Designing a minibinder against HdeA

The target was the acid stress chaperone HdeA from Burkholderiaceae.

Target sequence: MKPSKILMVLVCLVAAQAASAQAKTVTPAKMTCADYVSVDEVYRPALVYWVAGVDKLGIKETDTMVVDTAHPAAETVAEACSKDPQTPFVSKVRSMIKAKKISLFQHS

Starting binder sequence: DEDGEYKIRHDPEKGILTIEATKKGRKALKNELRKSKKIDSKIIIQIIAILEAIGDKIPYIKIEIKLQ

Folding the sequences together gives this model.
Amino acid sequence: MKPSKILMVLVCLVAAQAASAQAKTVTPAKMTCADYVSVDEVYRPALVYWVAGVDKLGIKETDTMVVDTAHPAAETVAEACSKDPQTPFVSKVRSMIKAKKISLFQHS
Amino acid sequence: DEDGEYKIRHDPEKGILTIEATKKGRKALKNELRKSKKIDSKIIIQIIAILEAIGDKIPYIKIEIKLQ
Repeated sequence: MKPSKILMVLVCLVAAQAASAQAKTVTPAKMTCADYVSVDEVYRPALVYWVAGVDKLGIKETDTMVVDTAHPAAETVAEACSKDPQTPFVSKVRSMIKAKKISLFQHS
Repeated sequence: DEDGEYKIRHDPEKGILTIEATKKGRKALKNELRKSKKIDSKIIIQIIAILEAIGDKIPYIKIEIKLQ
């Protein structure tokens, strides 16, 4: 027998993780808050602004998109999502914009 | 006009990057952002991903990025 039954178990766990990653294809429209928190931090802002663009939440042609990289809206959403992992991501972002907990546009 | 399709303005003292683009100018804007050596590449990737996510939903964009 090849060495280390422990190594064989660890390899199986890694393979299961890779298979799960392939099986988990989630569109932004169907994403849960737990799904959002698992997204690479670099791409989280794009998802948040995508929701605003899809919903046309008062967006006018003269509006300025504001992207604060030091205190990102995406982090505020991630904190809220961590408390509410089963909630649909789009619903969470919508509610936070309406409640003015995040602001993605500045009206000119 | 030759370059009215996008604008990039960087104020390093205030830590603000301002970009503007028409629909037509967005490809050129993204290409110019990818060449930047003055802005963190992680931030550039974030901005490009935002531009692709909003697509053609907003025909003229103005984005103010706070780098600090």

All structures and binding outcomes here are a model's predictions, and none was measured in the lab.

The first variant made the mutation I58->V in a binder loop, where the isoleucine rested against target I59. It ranked far worse than the starting design. The valine held no steady contact with the target, and binder Q46 also lost target V42. New contacts formed elsewhere, but the loop may have needed the longer side chain's reach.

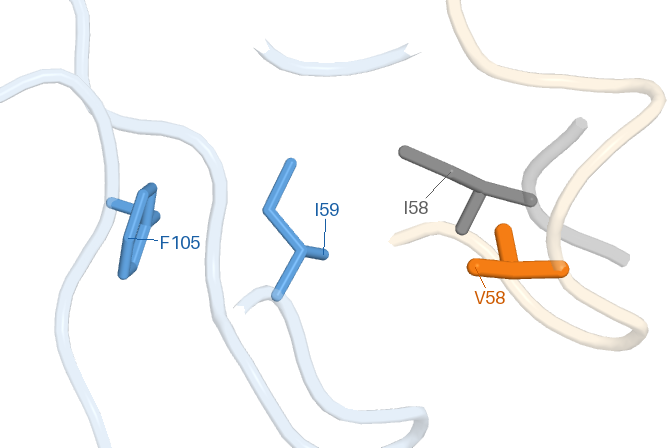
Binder I58->V near target I59 and F105, with the old side chain in gray, the new one in orange and target residues in blue. The close-ups each come from a single predicted structure, whose polar contacts are dashed; some don't hold up in repeat predictions, and the text doesn't count them.

Next came I45->N, Q46->D and I50->V, all in the binder's second helix. On the target, I45 had touched V42, Q46 had touched V42 and P45, and I50 had met P45, A46, Y49 and V67. The model judged this variant much less likely to bind. N45 only grazed target V42, D46 lay against target P45 and V67, and V50 met target Y49 and M65. Less hydrophobic bulk may have hurt, though no single mutation could be blamed.

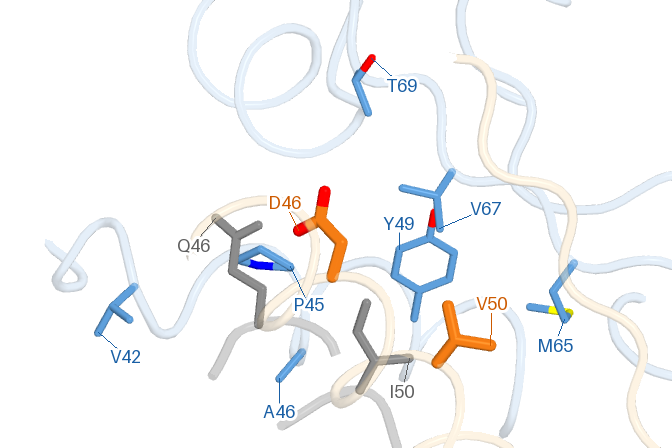
Binder I50->V and Q46->D, with target residues including V42, P45, Y49, M65 and V67.

K66->H changed the binder's third strand, where the lysine lay against target V66 and D68 and its backbone hydrogen bonded to target V67 and T69. The ranking hardly moved, and the starting sequence remained the working design. Histidine kept all those contacts, which probably explains the tie.

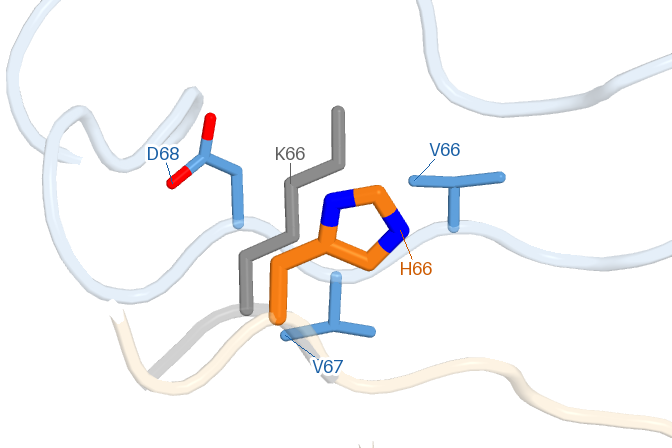
Binder K66->H beside target V66, V67 and D68.

Another variant combined I45->V, I65->F and K66->Q. Binder I45 had touched target V42, I65 had skimmed target V67 and T69, and K66 had covered target V66 and D68. It ranked far worse. V45 kept its partner and F65 settled against target V67, while Q66 retained only the backbone bonds. Either the lost packing at 66 or the bulky ring at 65 could have contributed.

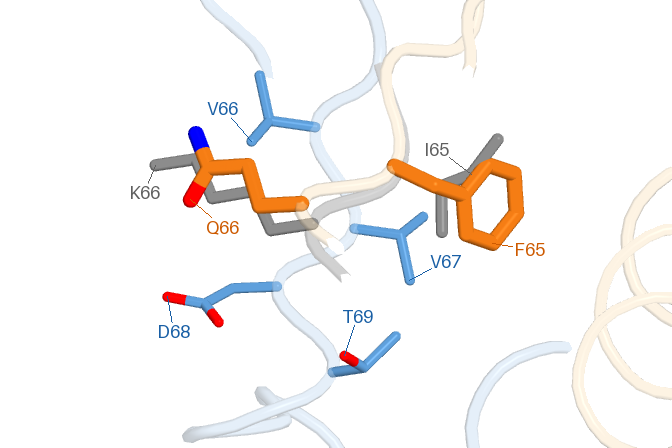
Binder K66->Q and I65->F along target V66 through T69.

Q46->V, K66->V and L67->T replaced binder residues that touched target V42 and P45, target V66 and D68, and, lightly, target T69, respectively. Predicted binding became far less likely. V46 met target P45 and V67, and T67 stayed marginal. V66 of the binder kept its backbone bonds but lost its packing, again suggesting that the side chain there mattered, though this was not isolated.

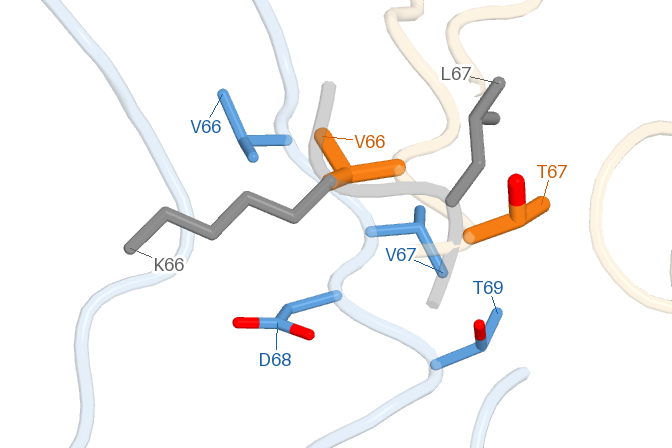
Binder K66->V and L67->T along target V66 through T69.

I50->V was then tried alone, shortening the helix residue that met target P45, A46, Y49 and V67. It ranked about level with the working design and was not kept. The valine touched target Y49 and M65, while binder A49 picked up target P45 and A46, so a neighbor apparently covered some of the vacated surface.

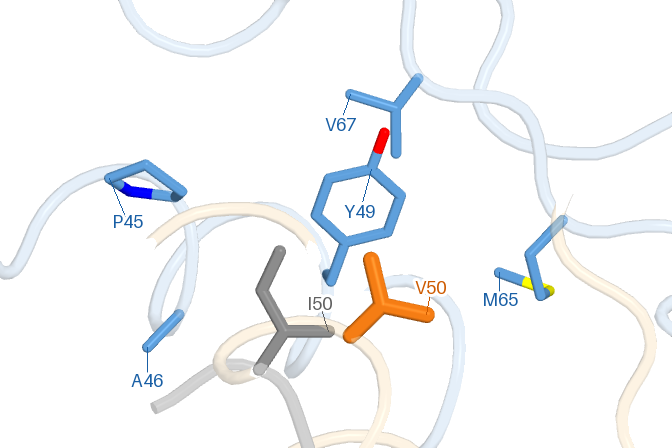
Binder I50->V among target P45, A46, Y49, M65 and V67.

In the third strand, I65->T replaced an isoleucine that only brushed target V67 and T69. The ranking fell steeply. Threonine still brushed target T69, and so small a contact change does not explain the drop. The isoleucine may have supported the binder's own hydrophobic core.

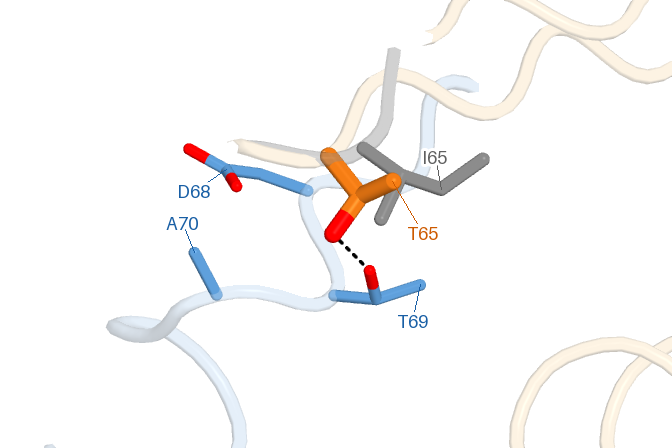
Binder I65->T near target D68, T69 and A70, with the old binder laid onto the new pose.

A49->I enlarged a helix residue that sat against target Y43. By the model, this variant was far less likely to bind. The isoleucine touched target Y43 and A46, but binder I45 lost target V42. A branched side chain may have kept the helix from seating closely.

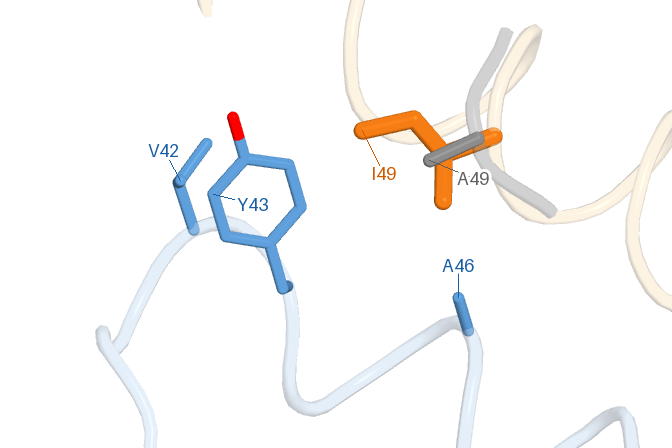
Binder A49->I with target V42, Y43 and A46.

A49->I was also combined with the loop mutations P59->L and L67->H. The alanine had touched target Y43, while P59 and L67 had grazed target E61 and T69, respectively. This variant ranked far worse. The model could not place the binder with confidence, so no new contacts could be read, though the result fitted the idea of limited room at 49.

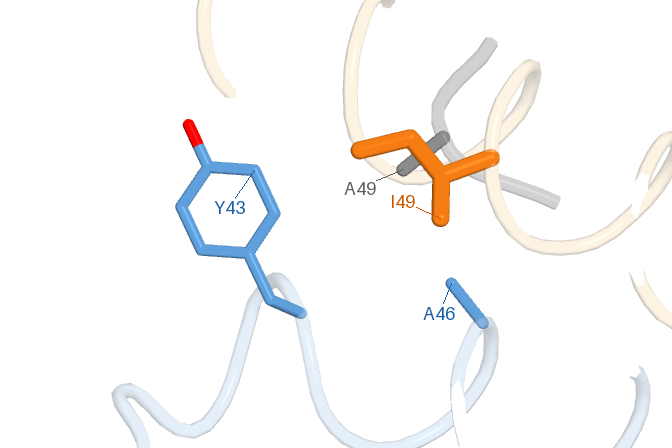
Binder A49->I near target Y43 and A46, with the variant laid onto the earlier design's pose.

I43->S altered a helix residue that leaned on target T69. The variant ranked worse. Serine made only glancing contact there, probably because it offered little nonpolar surface to the threonine's methyl group.

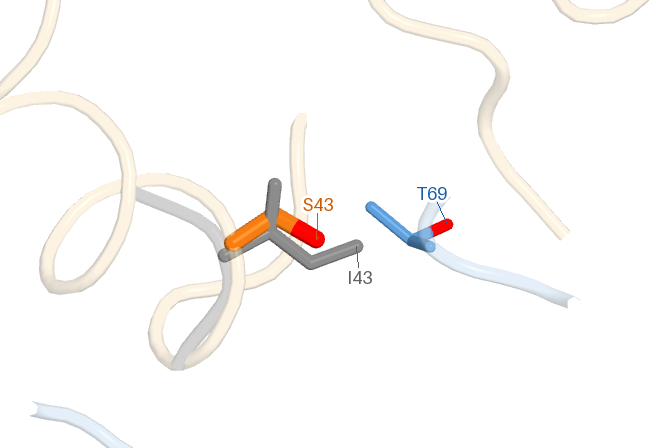
Binder I43->S beside target T69.

Q46->Y, P59->E and E64->D came together. Binder Q46 had touched target V42 and P45, P59 had skimmed target E61, and E64 had paired its backbone with target M65 and V67. The model rated binding much less likely. Y46 met target P45 and V67, E59 stayed peripheral, and D64 kept the pairing while adding target T64. The contacts offer no clear cause, although aspartate generally suits strands poorly and E59 put a negative charge near target E61.

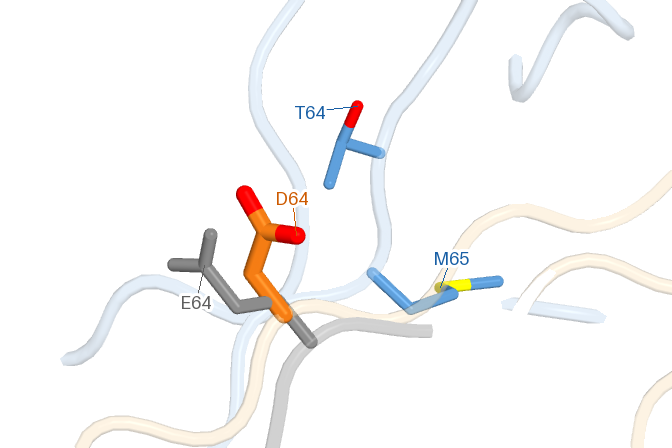
Binder E64->D with target T64 and M65.

The next variant carried T18->I, P59->N and I61->M. Binder strand residues T18 and I61 had no stable target contact, and P59 lay at the edge of target E61. The ranking was essentially unchanged, so the working design stayed. M61 reached target M65 while the other two gained nothing, showing that an added contact need not lift a design.

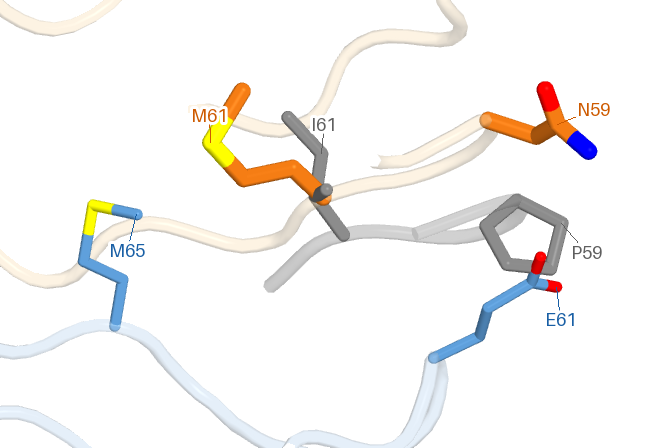
Binder I61->M and P59->N near target E61 and M65.

I65->L swapped the strand isoleucine that brushed target V67 and T69 for its isomer. Binding became less likely in the model. Leucine actually sat more firmly against both target residues, so lost contact was not the cause. Since threonine had also fared poorly, this position may need both hydrophobicity and the beta branching that favors strands.

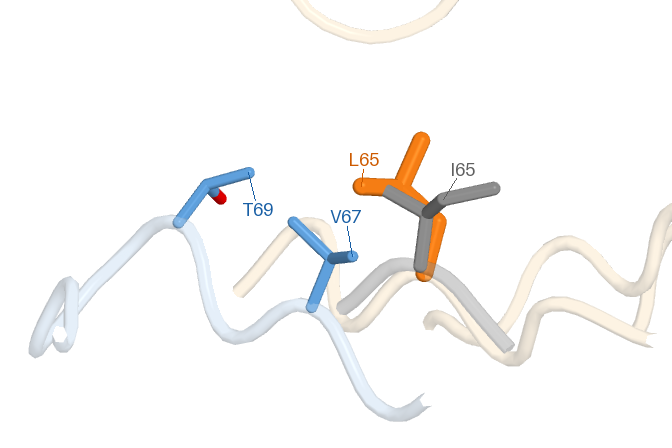
Binder I65->L with target V67 and T69.

K66->R exchanged the lysine lying across target V66 and D68 for another long, positive residue. It ranked better and became the working design. Arginine kept the packing and backbone bonds, and binder Q68 gained target A70. Its broad charged tip may suit the surface near acidic target D68, although no salt bridge was predicted there.

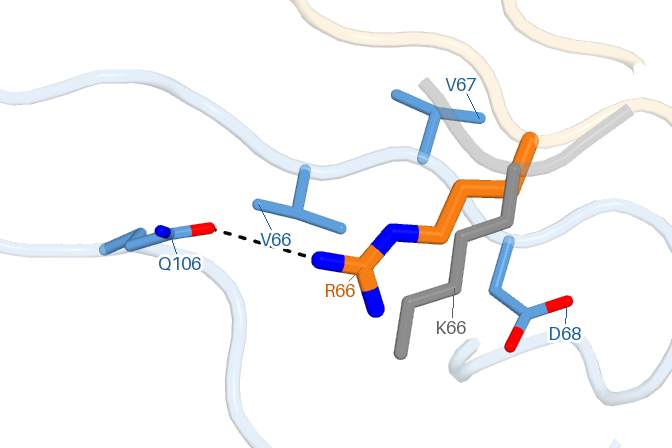
Binder K66->R with target V66, V67, D68 and Q106.

On that background, K57->Y changed a residue at the end of the second helix that touched target V54. The model found it about as likely to bind, and it was not carried forward. Tyrosine hydrogen bonded to target W50 and lay against target G53 and V54, but binder Q68 lost target A70, so gains and losses may have cancelled.

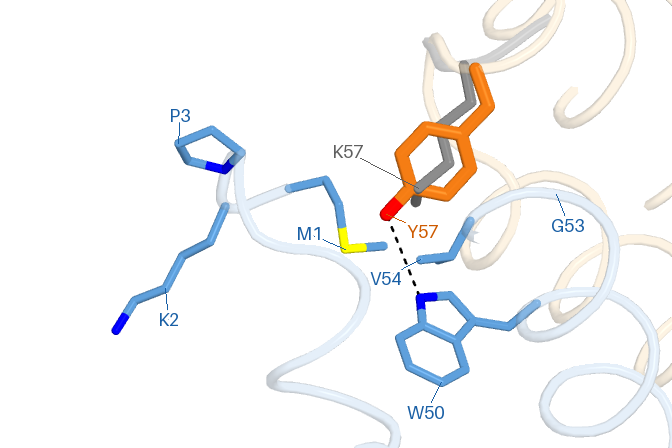
Binder K57->Y with target residues including W50, G53 and V54.

Q46->D, I50->V and I54->F were made together along the helix. Binder Q46 had touched target V42 and P45, I50 had met target P45, A46, Y49 and V67, and I54 had reached only target M65. The variant ranked better, and all three mutations joined R66 in the working design. F54 spread over target A52, G53, I59 and M65, while D46 met target P45 and V67, and V50 met target Y49 and M65. The ring plausibly helped by filling a hydrophobic patch, but it was never tested alone.

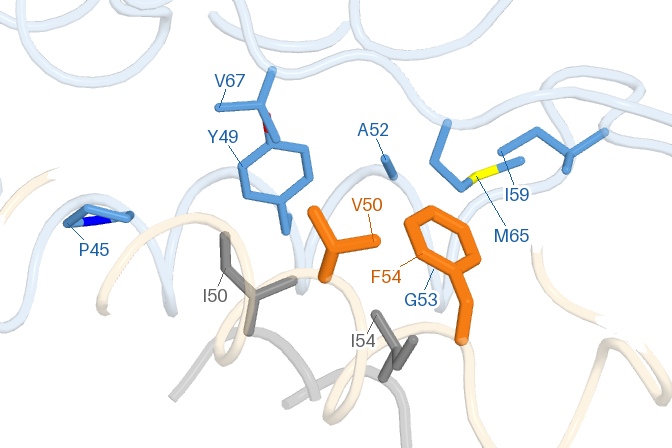
Binder I50->V and I54->F with target residues including Y49, A52, G53, I59 and M65.

I45->N was then made alone, replacing a helix isoleucine that now rested on target P45. The ranking held steady, and I45 stayed. Asparagine hydrogen bonded to the backbone of target V42, perhaps making up for the lost hydrophobic contact. The helix trio that had earlier ranked far worse was thus tolerated alongside F54 and R66.

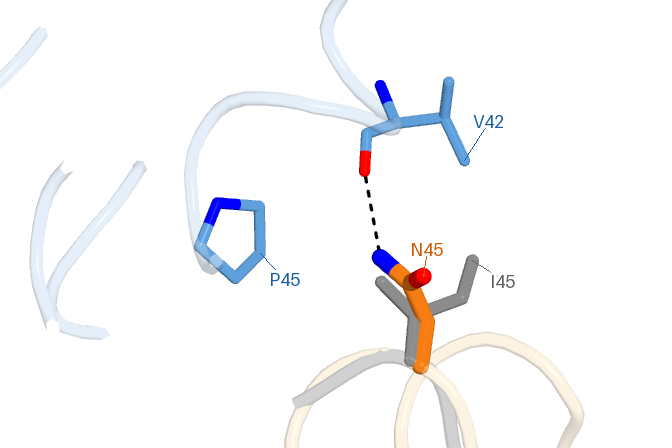
Binder I45->N near target V42 and P45.

D46->A trimmed the helix aspartate lying against target P45 and V67. It made little difference to predicted binding, and D46 was retained. Alanine only skimmed target P45, Y49 and V67, which suggests that neither the aspartate's charge nor its packing was essential.

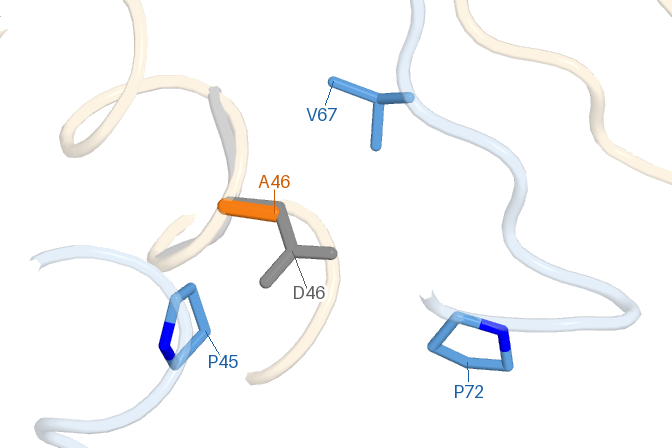
Binder D46->A with target P45, V67 and P72.

The best design overall carried Q46->D, I50->V, I54->F and K66->R. It ranked better than the start, and its interface was predicted with confidence.

Final binder sequence: DEDGEYKIRHDPEKGILTIEATKKGRKALKNELRKSKKIDSKIIIDIIAVLEAFGDKIPYIKIEIRLQ

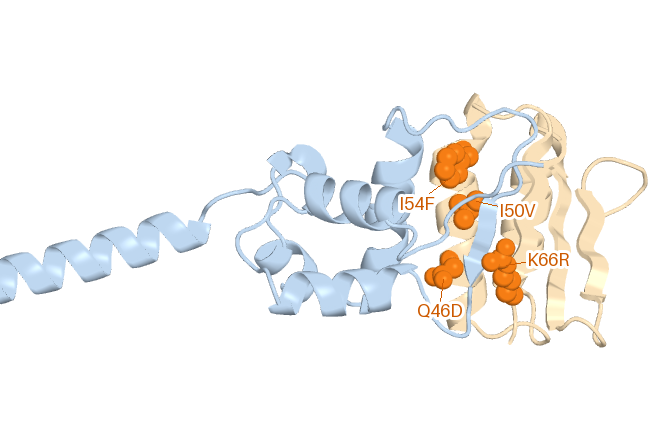
The whole final complex, with the target in pale blue, the binder in pale orange and side chains that differ from the start as orange spheres.

Against this target, the predictions favor a binder that pairs a strand with the target's own and lays a helix beside it. The backbones of binder K62, E64 and R66 hydrogen bond to target M65, V67 and T69. Position 66 did best with arginine, which in the final design lay against target V66 and hydrogen bonded to target Q106. On the helix, the favored pattern is a hydrophobic residue at 43 against target T69, a small one at 49 by target P45 and A46, and valine or isoleucine at 50 against target Y49. An aromatic ring at 54 probably suits the patch around target I59 and M65. Binder positions 45, 46 and 57 each tolerated a change of chemistry.

The predictions argue against adding bulk at binder position 49, putting serine at 43, shortening I58 or replacing I65, and less certainly against giving up the packing on target V66. I65 in particular mattered even when it made little contact with the target.